# Minibinder variants against a GGDEF domain-containing protein

The target was a GGDEF domain-containing protein from Dactylosporangium sucinum.

Target sequence: MPGEMLAFAGMAAAAVGGLVLGRCTANEALRSERDDALTQLRTDALTGLPNRLGLEAEMERRQGTSYTLGLLDLDNFKAVNDRCGHEAGDDLLIEIADRLRWEVGANGFATRLHGDEFVVLLPAMTDDQAAMAAWEIKEGLAAPYELPGIFPYLQWASIGMTHAEPGEQDGDVLRRADVAMYRAKRGQIGITVFDPTLDVLPPREQARPQARPQVRLRDIAAVVTEPDGEVAA

Starting binder: MKMTLKQKLKEEKVEYDRQFRETSEAVQEELFELGDNGNDEAYEKLKKEFLKAVEKANKKLKELRKMISEAED

Predicted complex (target, then binder):
Amino acid sequence: MPGEMLAFAGMAAAAVGGLVLGRCTANEALRSERDDALTQLRTDALTGLPNRLGLEAEMERRQGTSYTLGLLDLDNFKAVNDRCGHEAGDDLLIEIADRLRWEVGANGFATRLHGDEFVVLLPAMTDDQAAMAAWEIKEGLAAPYELPGIFPYLQWASIGMTHAEPGEQDGDVLRRADVAMYRAKRGQIGITVFDPTLDVLPPREQARPQARPQVRLRDIAAVVTEPDGEVAA
Amino acid sequence: MKMTLKQKLKEEKVEYDRQFRETSEAVQEELFELGDNGNDEAYEKLKKEFLKAVEKANKKLKELRKMISEAED
């Protein structure tokens, strides 16, 4: 057996191995660039929390599981902007985001939708556990904020909690949370767990003849934010 | 029907929370007005008393949450 033939075979095998490894490395680099771009698109620039697109992606990932969702609205947040300026309001939102990350813990997910609205995703739990979680979040958010140029300030939130079951449409989960949050805003407690004996979802508007094939979060939010004639107790 | 201990504690927490918030919002509005009017001595005194009251209230609220979580239905 000529030693030159074995050497050429060894060099050819090494060259093929290098091409395969180079292709795998290039595919990893392209995947990494895609993932970075998606993360940036799904992130709120002010707070660093996931934004509405990030929430949609996380709820899709959780389809087929049970979990708990909380929709939060900061009470009278406009007053902070009006009294202390938009820079102070932005600093407050950044601090709220940090507290929400802490409050939801490793098994939770926090997101900022827009302005003063946030969503948290938590593990599946009972109604009593969801109410307790909402109290803990509300109280954690109400602890004094050290903002430039004002006294240590307390900020309250209204929180609507609901449970998601495997296979539910994300829009239905968000509609229930919004109805619960609406009740929390009008009540004395500031937290509500959706209760079908107290909270009546409005009928969905009939889809138009050219209705989109899927319901999006903003379409549902527009339907469930109507204040009149929606909630019966 | 008699209320359970857990239900009594929940009602106590709700009322305490309501009063804490109402008082805090009123004090915060007074602090804004004192600051706007340049009443520095009154502002600092009220701020100090407010923070003491907030610390006490947060301890009470945490205690009530713990008692509720431990109570039997």

Every structure and outcome here came from computational prediction, and none was measured experimentally.

## Contacts around the target's R83 and W135

The first variant changed binder L to M at position 31, E to R at 33 and L to I at 61. L31 had rested against the target's F151, E33 had grazed R83, and L61 had met E139. The prediction was essentially unchanged. M31 and I61 kept their partners, as similar hydrophobic residues might, and R33 made no lasting contact. The starting binder remained the reference for comparison.

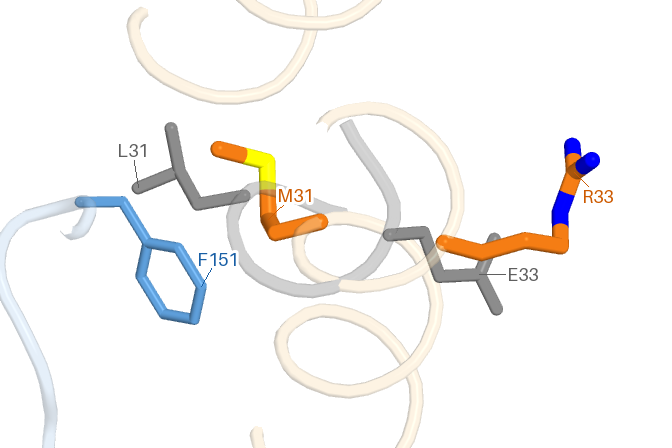
Binder L to M at 31 and E to R at 33 near target F151, with old side chains gray, new ones orange and target residues blue. In every panel, a dashed line is a polar contact in that particular model; the text goes by what most predictions agree on, which may be fewer bonds.

Next came E to M at 29, F to L at 32 and R to K at 65. Binder E29 had formed a salt bridge with target R83, F32 had covered R83, C84, F151 and Y153, and R65 had spanned M132, W135, E136 and E139. A predicted loss followed. M29 lost the bridge, L32 lost Y153, and K65 kept its salt bridges but left M132 and W135. Reduced packing was a plausible cause.

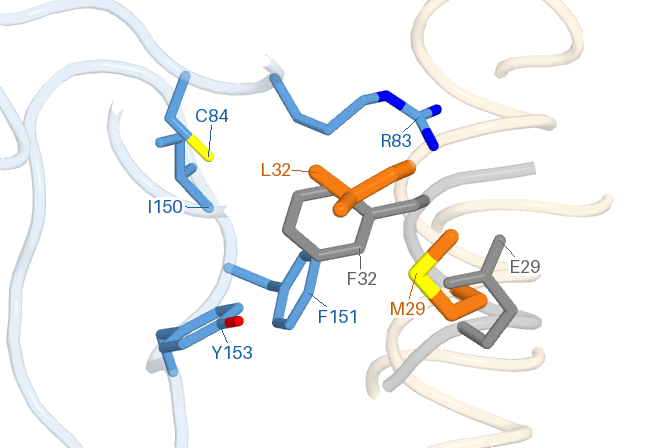
Binder F to L at 32 and E to M at 29, with target R83, C84, F151 and Y153.

Another variant paired K to Y at 13, in the first helix, with V to I at 54, in the second. K13 had lain against target W135 and bridged to E139, while V54 had touched P144 and L154. This gave a predicted gain and became the reference. Y13 retained W135 and hydrogen-bonded to K138 and E139, I54 additionally reached P152, and binder residues 28, 31 and 32 traded F151 for I150. Either substitution may have improved the fit.

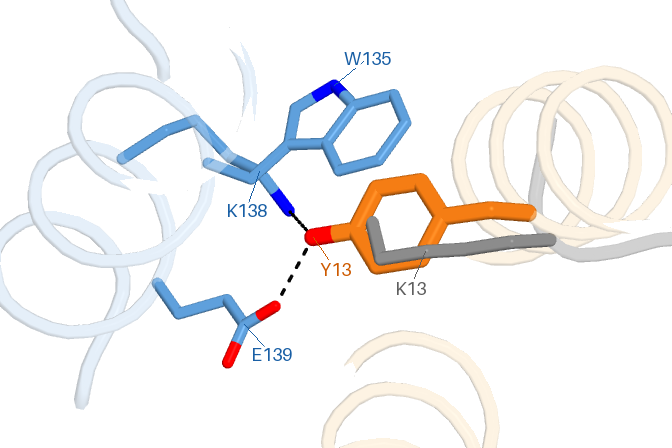
Binder K to Y at 13, with target W135, K138 and E139.

## The surface around the target's W156 and F151

V to P at 14 was combined with R to W at 21. Binder V14 had started beside target I189, and R21 had contacted W156 and formed a salt bridge with D75. The result was a predicted loss. P14 met W135, while W21 kept only W156. Proline lacks the backbone NH that helical hydrogen bonding needs, so it may have strained the first helix.

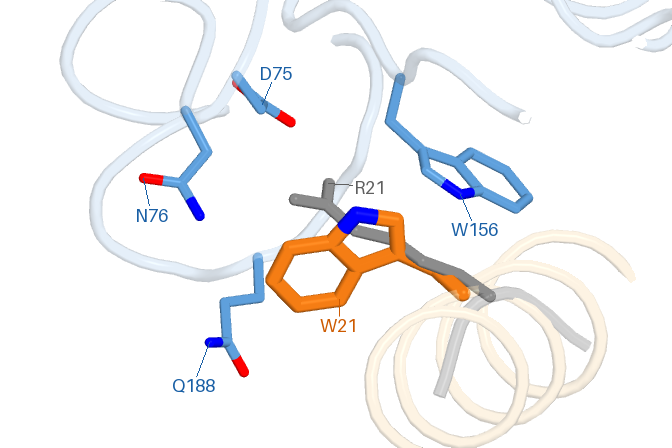
Binder R to W at 21, with target D75, W156 and Q188.

The following substitutions were Q to K at 28, E to D at 29 and L to S at 51. Q28 had touched target I150, Y153 and L154 and hydrogen-bonded to the L154 backbone; E29 had paired with R83, and L51 had lain against F151 and P152. The predicted loss was large. K28 kept the backbone bond, but D29 hardly reached R83 and S51 only brushed P152. Removing hydrophobic cover from the target's loop probably contributed.

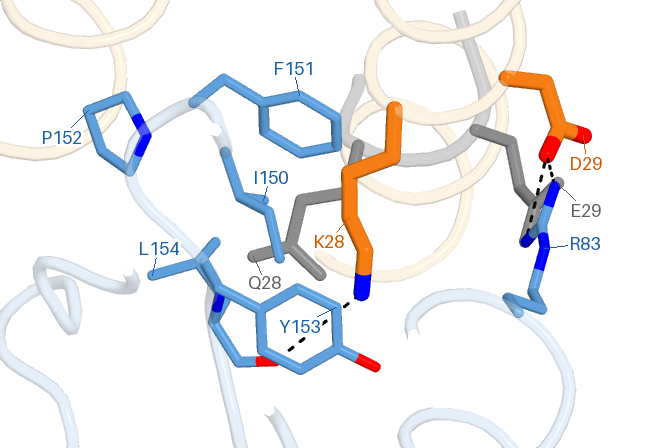
Binder Q to K at 28 and E to D at 29, with target R83, I150, F151, Y153 and L154.

R to H at 21 and L to H at 51 replaced the binder residues facing target D75 and W156, and F151 and P152, respectively. They produced a predicted loss. H21 kept both neighbors without the salt bridge, whereas H51 lost steady contact altogether. The more polar histidine seemed a poor match for the phenylalanine and proline.

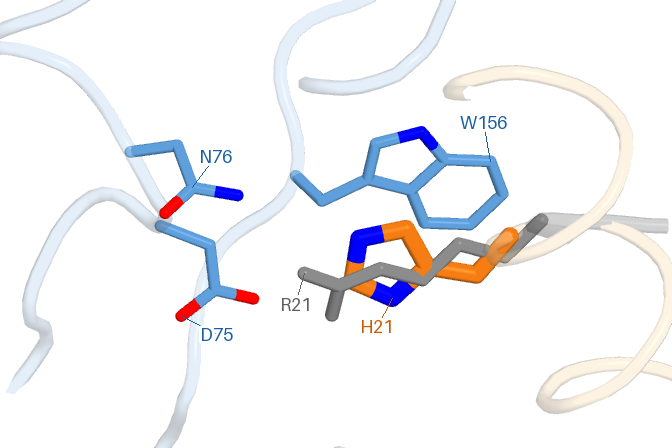
Binder R to H at 21, with target D75 and W156.

V to P at 14 returned alongside R to M at 21 and F to Y at 50. Besides the contacts of V14 and R21 described above, this involved those of F50 with target P152 and L154. A loss was predicted. P14 again met W135, M21 touched W156 and Q188 but not D75, and Y50 lost P152. Proline was again a suspect, although it was never tested alone.

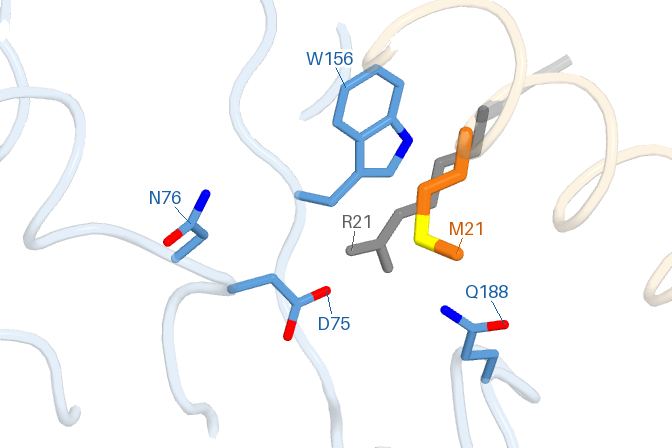
Binder R to M at 21, with target D75, W156 and Q188.

## Aromatic and polar contacts along the binder's helices

Y to W at 13 was tried with F to M at 50. Y13 had touched target W135 and hydrogen-bonded to K138 and E139, while F50 had covered P152 and L154. The pair registered a predicted loss. W13 lay against W135 and K138 without the hydrogen bonds, and M50 kept both partners. The bulky indole may have fitted poorly, since binder L61 also lost E139.

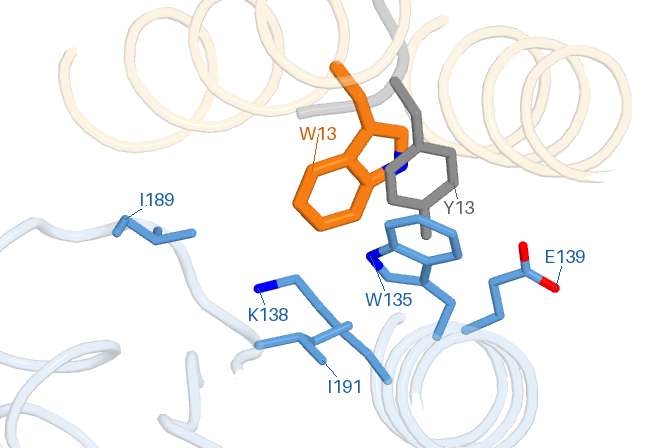
Binder Y to W at 13, with target W135, K138 and E139.

E to G at 29 and F to Y at 32 altered the salt bridge to target R83 and the ring lying against R83, C84 and I150. Neither a gain nor a loss was predicted. G29 made no stable contact, and Y32 retained R83 and I150. The salt bridge thus appeared dispensable, at least with an aromatic ring at 32.

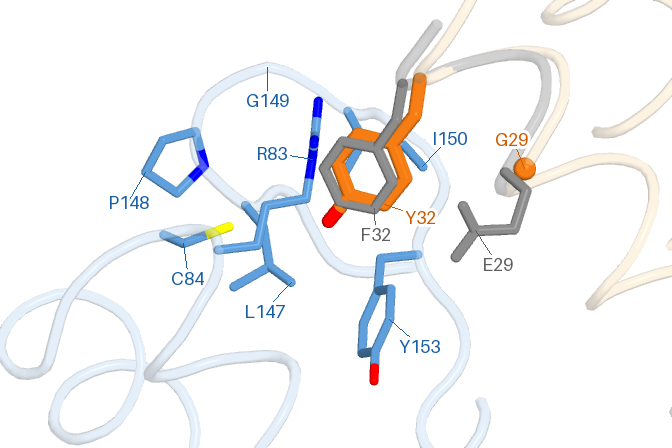
Binder F to Y at 32 and E to G at 29, with target R83, C84 and I150.

The next variant carried F to Y at 20 and Q to N at 28. F20 had rested on target L154 and W156, and Q28 on I150, Y153 and L154. The prediction held level. Y20 preserved the ring contacts, while the shorter N28 kept Y153 and the L154 backbone bond. A new hydrogen bond from binder S24 to W156 may have offset the reduced packing.

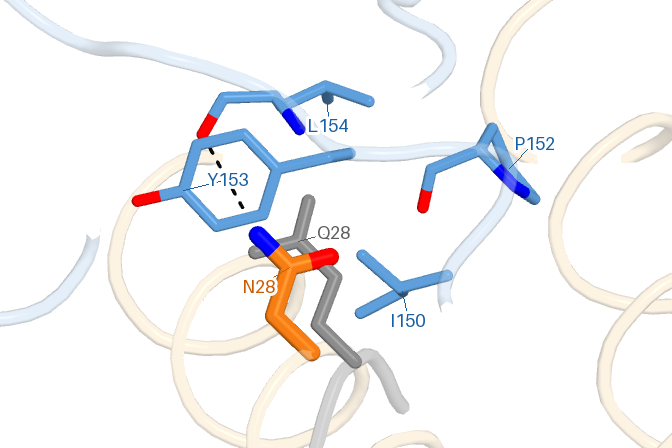
Binder Q to N at 28, with target I150, Y153 and L154.

L to M at 31, F to E at 50 and L to W at 61 followed. The old residues had touched target I150, the P152 and L154 pair, and E139, respectively. No appreciable change was predicted. M31 and W61 kept their partners, E50 held only P152, and binder Q28 lost its backbone bond. The contacts did not explain this tolerance.

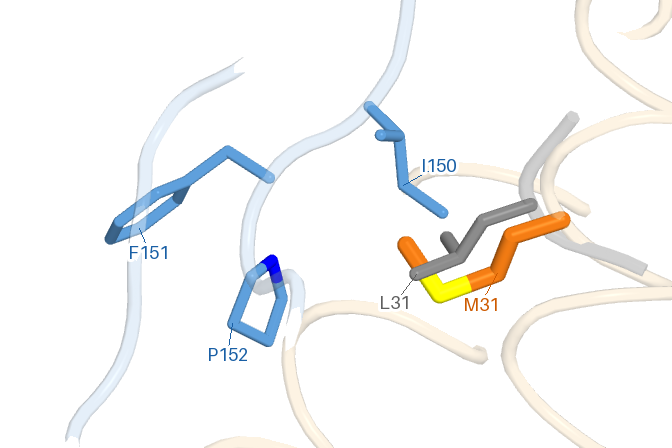
Binder L to M at 31, with target I150, F151 and P152.

A further variant combined K to L at 10, S to R at 24 and L to A at 61. K10 had bridged to target D128 and touched W135, S24 had skimmed L154 and W156, and L61 had met E139. A large predicted loss resulted. L10 kept only W135, and A61 scarcely reached E139. R24 contacted L154 and W156 and bonded to the L154 backbone, but its bulk may have crowded a site suited to serine.

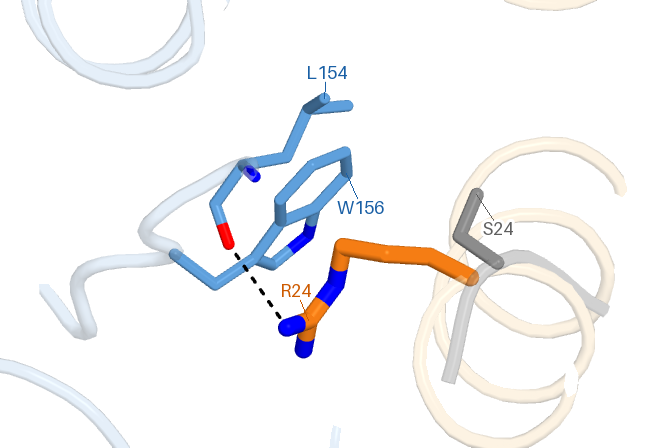
Binder S to R at 24, with target L154 and W156 and the old binder overlaid on the new pose.

Y to N at 13, R to H at 21 and Y to Q at 43 were made together. Y13 had engaged target W135, K138 and E139, R21 had engaged D75 and W156, and Y43 had hydrogen-bonded to the F151 backbone. The predicted effect was neutral. N13 and Q43 made only marginal contacts, and H21 lacked the salt bridge. New contacts from binder V14 and D17 to W135, and from R18 to the Q188 backbone, perhaps compensated.

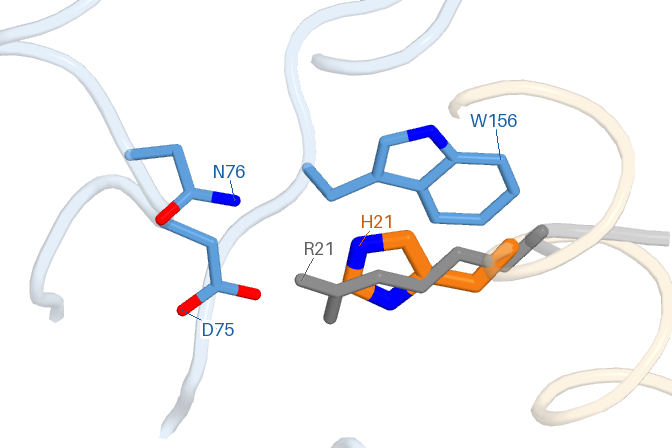
Binder R to H at 21, with target D75 and W156.

## The target's segment from I150 to W156

R to Y at 21, S to M at 24 and L to M at 51 changed the residues facing target D75 and W156, L154 and W156, and F151 and P152, respectively. The variant showed a predicted loss. Y21 could not form the salt bridge, and M51 lost F151. M24 pressed against L154 while binder F20 lost that contact, again suggesting crowding at 24.

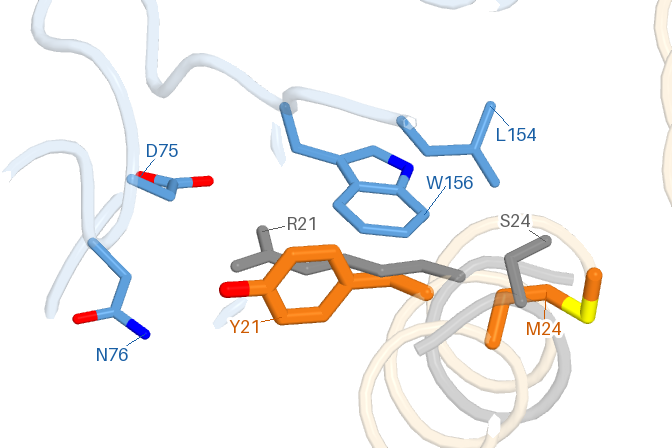
Binder R to Y at 21 and S to M at 24, with target D75, L154 and W156.

Another set comprised E to N at 25, Q to H at 28 and K to Q at 47. E25 had lightly touched target N76 and W156, Q28 had engaged I150, Y153 and L154, and K47 had lain against F151. A predicted gain made this the new reference. N25 hydrogen-bonded to W156, H28 preserved the glutamine's contacts, and Q47 added a bond to the F151 backbone. Binder R21 exchanged D75 for the Q188 backbone. The added hydrogen bonds plausibly helped, though no substitution was isolated.

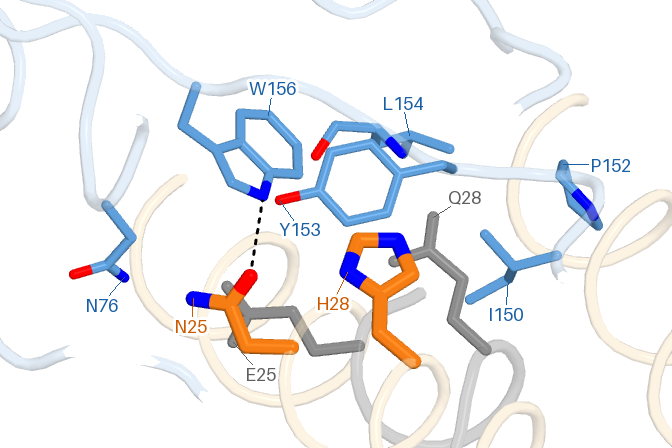
Binder Q to H at 28 and E to N at 25, with target N76, I150, Y153, L154 and W156.

F to M at 20, F to N at 32 and Y to N at 43 were then introduced. F20 had covered target L154 and W156, F32 had covered R83, C84 and I150, and Y43 had bonded to the F151 backbone. This brought a large predicted loss. The binder shifted, with M20 only grazing W156, N32 hardly touching R83 and N43 disengaged. Removing these rings together probably stripped away too much packing.

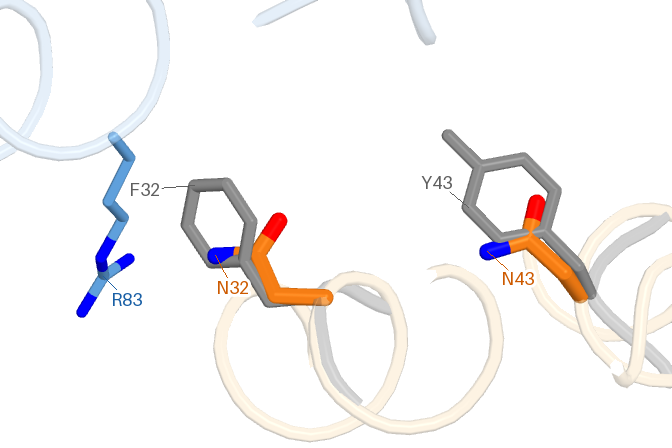
Binder F to N at 32 and Y to N at 43, with target R83 and the old binder overlaid on the new pose.

## Preferences of the binding surface

The best design carried Y13, N25, H28, Q47 and I54. It was a predicted gain over the starting binder, with a confidently modelled interface.

Final binder: MKMTLKQKLKEEYVEYDRQFRETSNAVHEELFELGDNGNDEAYEKLQKEFLKAIEKANKKLKELRKMISEAED

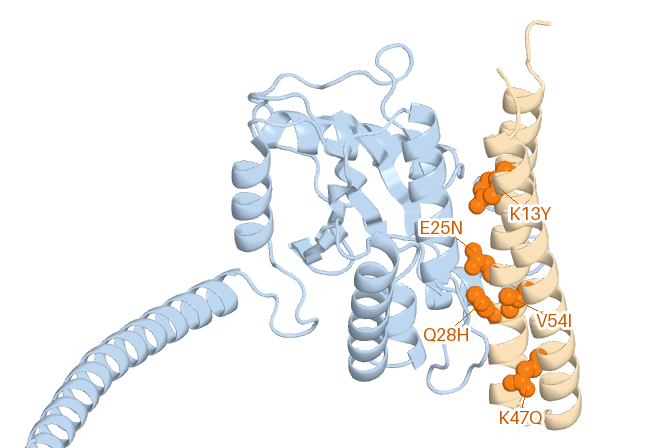
The final complex, with the target pale blue, the binder pale orange and side chains that differ from the start as orange spheres.

The predictions favored aromatic rings at binder positions 20 and 32, over target L154 and W156 and over R83, C84 and I150; tyrosine was tolerated at both. Along the target's loop they favored hydrophobic L51 and I54, with hydrogen-bonding residues at 25, 28 and 47 to engage W156 and the L154 and F151 backbones. Around target W135, the favored design placed Y13 and R65, with binder K6 and K10 bridging to D128 and D17 to K138. Binder positions 31 and 61 accepted other sizable hydrophobic residues, and the salt bridges from 21 and 29 were not essential.

The predictions disfavored variants with proline at 14, a large side chain at 24, a replacement for L51, or simultaneous removal of the rings at 20, 32 and 43. Because substitutions always came in groups, each preference for a single position remained an inference.